Editing a nanobody against a DUF4160 protein

The target is a protein from Pseudomonadota containing the DUF4160 domain, and the sequence used may be just one domain of it. The site spans a strand and a neighbouring helical surface.

Target sequence: MLPFRLTVLRVVGLRFHFYSDEGTEPAHIHVDAGDAECKFWLSPVALARNRGMSAVDIRKIERLVYEYQVFLLEKYDDFQRQ

Starting nanobody: QVQLVESVGGLVQPGDSLRLSCAASGPIDDVIAFAWFRQVPGKEREFVSHILSGDPTFYADSVEGRFTISRDSAKRTVYLQMNTLAPEDTAAYYCAADTGIDIGVDDPDDYDSWGQGTLVTVSS

Numbering runs sequentially along each chain, not by an antibody scheme. The target's strand runs from Thr7 to Val11, followed by Val12 in a loop, and the helical part includes Leu64, Glu67, Tyr68, Phe71 and Lys75. Every structure here is a model, and every outcome is predicted from such models rather than measured.

What happens with arginine in place of Leu52, in the binder's CDR2? The design ranks far worse than the start, which remains the current lead. Leucine rests against the target's Tyr68 and Phe71, whereas the variant cannot be placed reliably. A long, charged side chain probably suits this aromatic patch poorly.

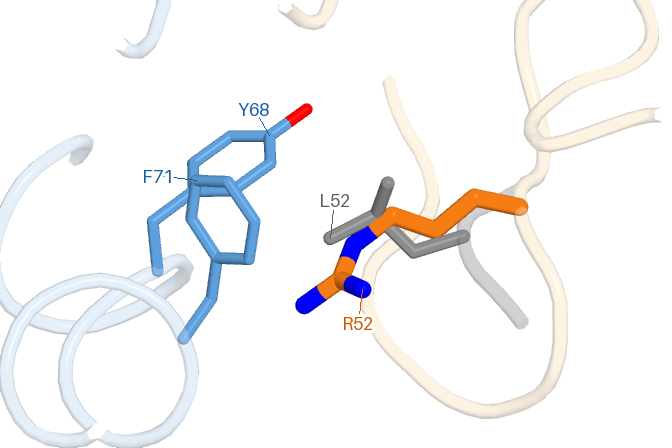
Arginine in place of Leu52 near the target's Tyr68 and Phe71, with the old side chain gray, the new one orange and target residues blue. Each close-up shows one of several predicted models, with close polar atoms joined by dashes; only those that persist from model to model count as bonds in the text.

How about tyrosine in place of Leu52, with aspartate in place of Ile103 in CDR3? Together they rank far worse, and the pose is uncertain. Ile103 pairs its backbone with the target's Val8 and Arg10 and lays its side chain against Leu9 and Phe71. Charge there, or extra bulk at 52, could be responsible.

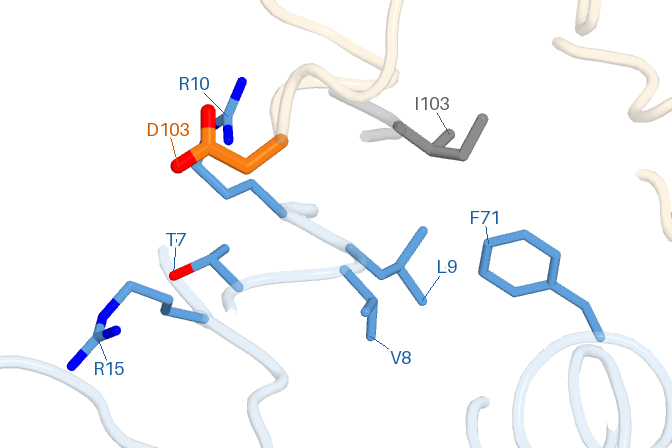
Aspartate in place of Ile103, overlaid on the earlier pose, near the target's Val8, Leu9, Arg10 and Phe71.

What does phenylalanine in place of Ile101, also in CDR3, do? The ranking is essentially unchanged, so the edit is left behind. Isoleucine only grazes the target's Lys75, while the variant makes a backbone hydrogen bond to it, with no evident benefit.

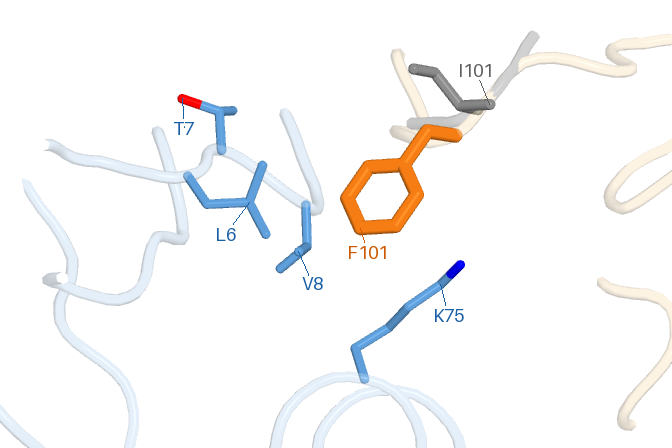
Phenylalanine in place of Ile101 near the target's Val8 and Lys75.

Where do leucine in place of Ser53, in CDR2, and glycine in place of Ile103 take the design? It ranks worse and has no dependable pose. Ser53 has no lasting contact to lose, but glycine removes the side chain that meets the target's Leu9 and Phe71. That is the likelier cause, though neither edit is tested alone.

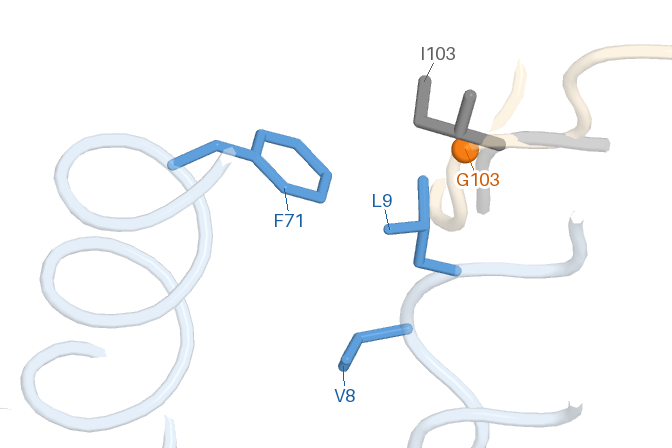
Glycine in place of Ile103 near the target's Val8, Leu9 and Phe71.

What follows from tyrosine in place of Phe58, in CDR2, and glycine in place of Asp102, in CDR3? This pair ranks worse, with its placement in doubt. Phe58 sits against the target's Val11, Val12 and Leu64, while Asp102 touches Val8 and forms a salt bridge with Arg10. Either a hydroxyl among nonpolar groups or the missing charge might explain the drop.

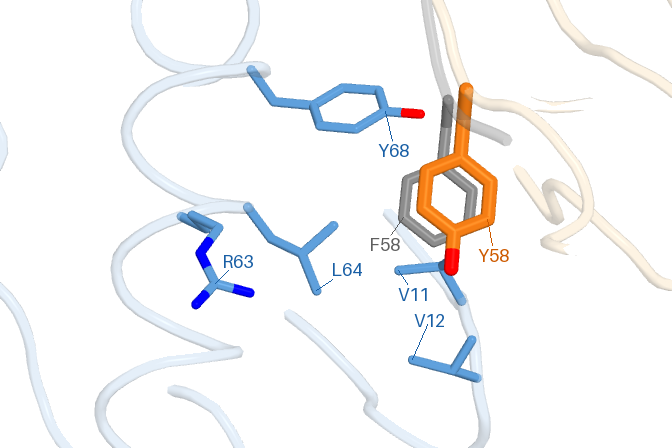
Tyrosine in place of Phe58 near the target's Val11, Val12 and Leu64.

How does tyrosine in place of Ile103 fare alone? It ranks far worse. The model no longer settles on a binding position, suggesting that the space by the target's Leu9 and Phe71 fits isoleucine's shape and accommodates a large ring badly.

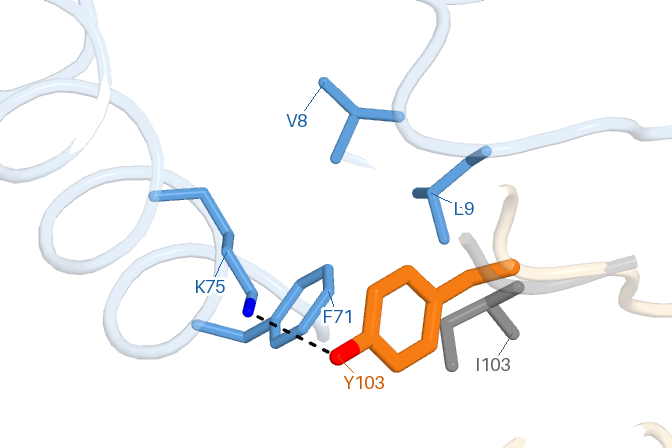
Tyrosine in place of Ile103 near the target's Leu9 and Phe71.

And valine in place of Phe58? The result ranks far worse and yields no trustworthy pose. Valine is nonpolar too, but is probably too short to cover the target's Val11, Val12 and Leu64 as the ring does.

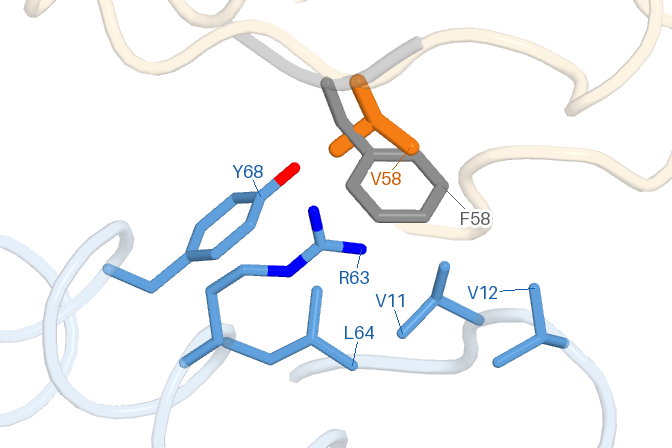
Valine in place of Phe58 near the target's Val11, Val12 and Leu64.

What comes of isoleucine in place of Pro56, in CDR2? The design ranks better and becomes the current lead. Proline touches the target's Glu67 and Tyr68, while isoleucine keeps only Tyr68, and the binder's His50 stops leaning on that ring. These losses do not explain the gain, though removing proline may let the loop settle more comfortably.

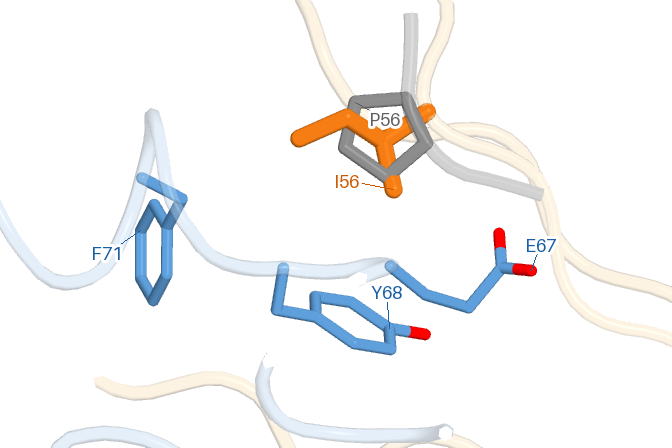
Isoleucine in place of Pro56 near the target's Glu67 and Tyr68.

What about lysine in place of Ser53? It ranks about level with the current lead and is not kept. Neither side chain engages the target steadily, so the added charge presumably has little to act on.

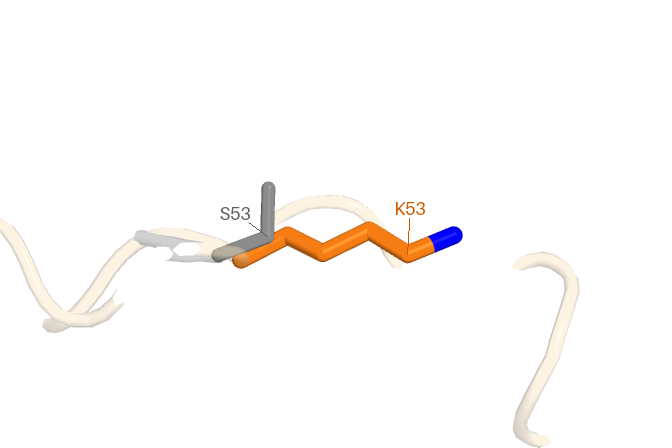
Lysine in place of Ser53, with no target residue close enough to draw.

What is the effect of asparagine in place of Ile56, with glycine in place of Val105 in CDR3? The variant ranks far worse, and its pose is unresolved. In the current lead, Ile56 meets the target's Tyr68, while Val105 touches Val11 and pairs backbones with Arg10. Both edits remove nonpolar surface, and glycine may also loosen the pairing, but their effects cannot be separated.

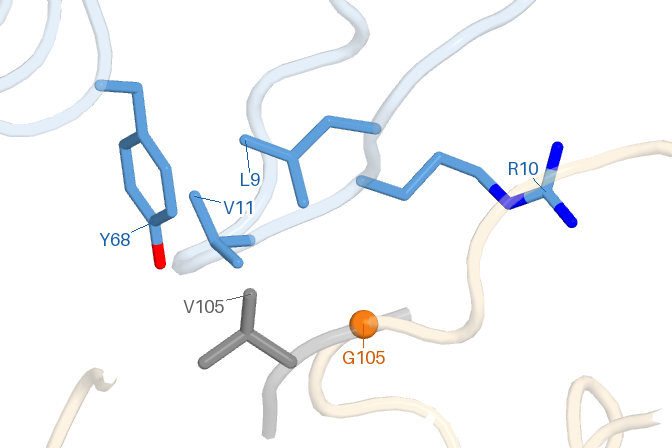
Glycine in place of Val105 near the target's Leu9, Arg10 and Val11.

How does CDR3 respond to glutamate in place of Asp98 and serine in place of Ile101? The pair ranks better, and both edits enter the current lead. Position 98 has no regular target contact before or after. Ser101 makes a backbone hydrogen bond to the target's Lys75, and the binder's Asp106 now nestles against Val12. Phenylalanine at 101 also bonds to Lys75 without a gain, so that bond is unlikely to be the whole explanation, and neither edit can take sole credit.

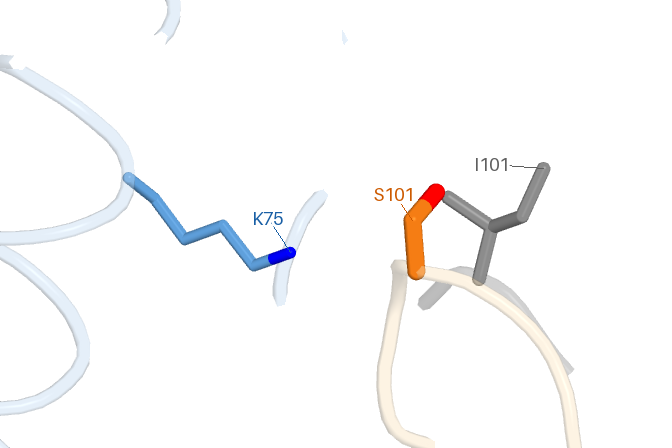
Serine in place of Ile101 near the target's Lys75.

What does lysine in place of Ser53 do in this new background? Again the ranking hardly moves, and serine stays. The binder's His50 regains its close contact with the target's Tyr68, but position 53 itself still has no stable partner.

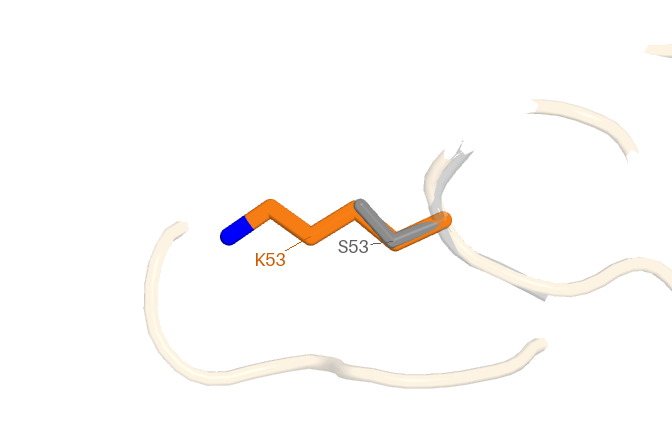
Lysine in place of Ser53 in the updated design, with no target residue near enough to show.

What happens in CDR1 with lysine in place of Ile32? This design ranks better and takes over as the current lead. Isoleucine just brushes the target's Phe71, and lysine makes no consistent contact, so the contacts leave the gain unexplained. A polar residue may simply suit this peripheral spot.

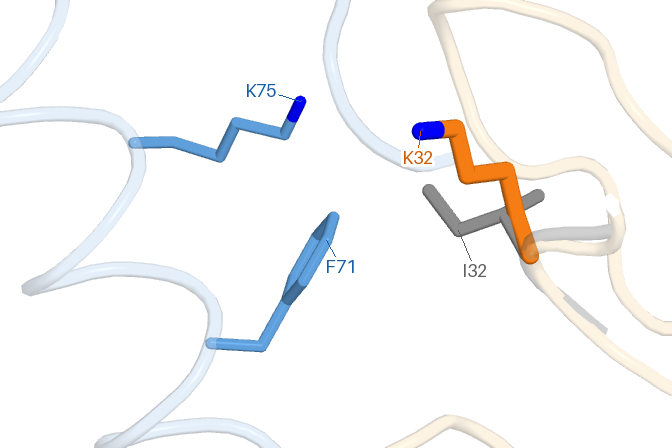
Lysine in place of Ile32 near the target's Phe71 and Lys75.

Where does isoleucine in place of His50, in CDR2, leave the design? It ranks far worse, with no reliable placement. In the current lead, histidine both lies against the target's Tyr68 and hydrogen bonds to it. Isoleucine's side chain cannot make that bond, which plausibly accounts for the loss.

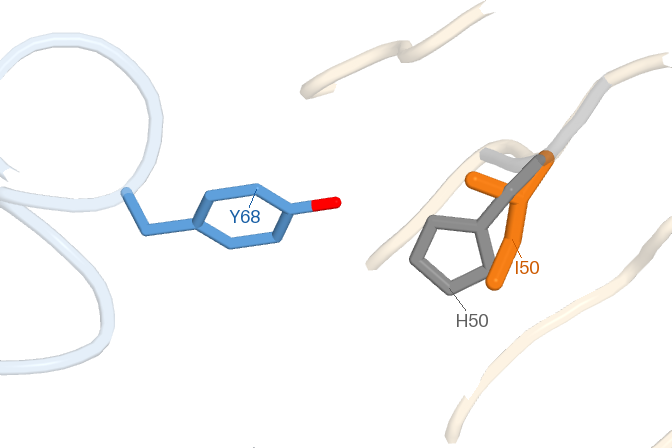
Isoleucine in place of His50, overlaid on the earlier pose, near the target's Tyr68.

What about threonine in place of Ser101 and proline in place of Ile103? They rank far worse together, leaving the pose uncertain. Ser101 bonds to the target's Lys75, and Ile103 pairs with Val8 and Arg10. Proline lacks the backbone NH used in strand pairing, making it the stronger suspect, although it is not isolated.

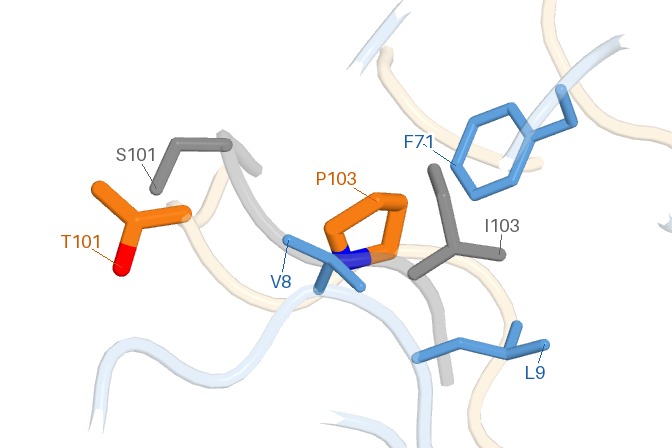
Proline in place of Ile103, in the variant with Thr101, near the target's Val8, Leu9 and Phe71.

How do isoleucine in place of Glu98 and glycine in place of Ile103 compare with the current lead? They rank far worse, and no convincing pose emerges. Glycine again gives up the side chain facing the target's Leu9 and Phe71. Glu98 has no firm target contact, but its replacement could also disturb the loop.

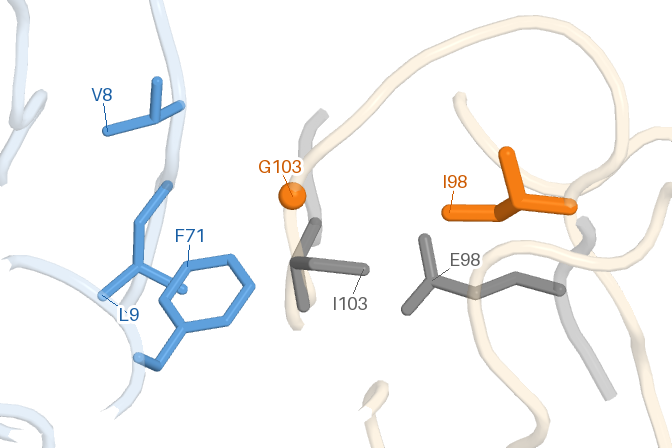
Glycine in place of Ile103, in the variant with Ile98, near the target's Val8, Leu9 and Phe71.

What results from leucine in place of Ile103 and alanine in place of its neighbour Gly104? The design ranks far worse. Yet Leu103 keeps isoleucine's contacts, and position 104 still only skims the target's Arg10. The binder's Phe58 gains contact with the target's Tyr68, while Ser101 loses its bond to Lys75. Such modest shifts hardly explain the drop, which may reflect altered branching at 103 or strain at 104.

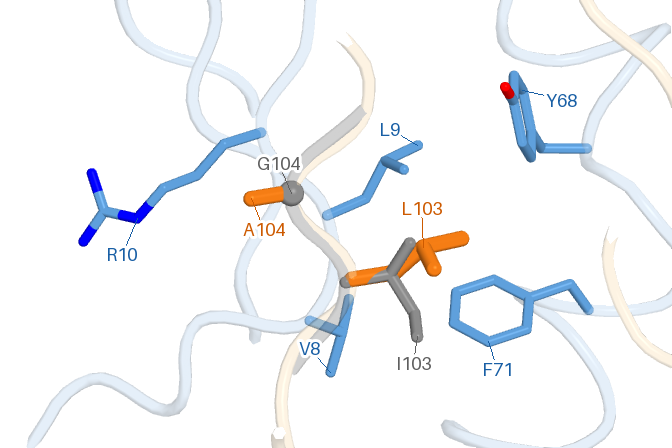
Leucine in place of Ile103 and alanine in place of Gly104 near the target's Leu9, Arg10 and Phe71.

And valine in place of Ile103, with isoleucine in place of Val105? This combination ranks far worse. Both positions keep their contacts, Ile105 additionally reaches the target's Leu9 and Tyr68, and the binder's Asp102 picks up the target's Thr7, though the bond from Ser101 to Lys75 disappears. More contacts need not mean a better fit, and the cause here remains unclear.

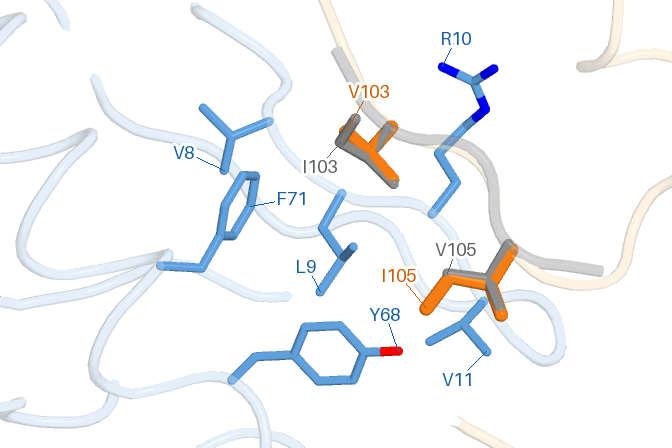
Valine in place of Ile103 and isoleucine in place of Val105 near the target's Leu9, Val11, Tyr68 and Phe71.

The best design overall carries Lys32, Ile56, Glu98 and Ser101. It ranks far better than the start, and its interface is predicted with confidence.

Final sequence: QVQLVESVGGLVQPGDSLRLSCAASGPIDDVKAFAWFRQVPGKEREFVSHILSGDITFYADSVEGRFTISRDSAKRTVYLQMNTLAPEDTAAYYCAAETGSDIGVDDPDDYDSWGQGTLVTVSS

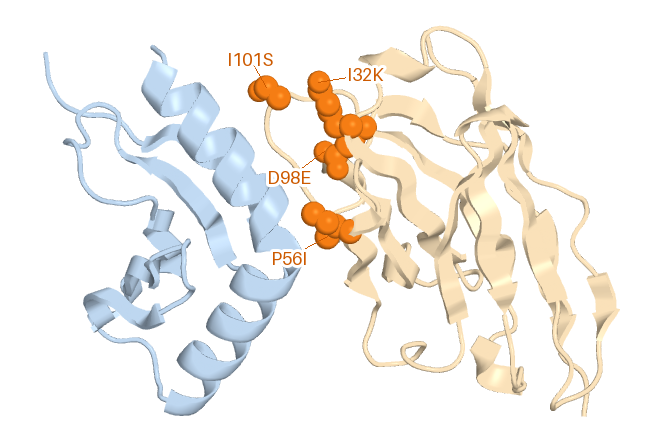
The final complex, with the target pale blue, the binder pale orange and the side chains that differ from the start as orange spheres.

What, then, does this target want? Along its strand, the predictions favor backbone pairing through the binder's Ile103 and Val105, whose branched nonpolar side chains cover the target's Leu9, Phe71 and Val11. The binder's acidic Asp102 and Asp110 meet the target's Arg10, and Asp106 bonds to the backbone of Val12, although none is tested alone. In CDR2, the predictions favor a hydrogen-bonding histidine at 50 and nonpolar Leu52 and Ile56 around the target's Tyr68, with a phenylalanine ring at 58 over Val11, Val12 and Leu64.

The binder's periphery looks more forgiving: lysine is favored at 32, Glu98 and Ser101 are favored as a pair, and 53 accepts serine or lysine. The predictions argue against arginine at 52, isoleucine at 50, a small side chain at 58 and replacing Ile103, since every variant that does so ranks worse, though most carry a second edit.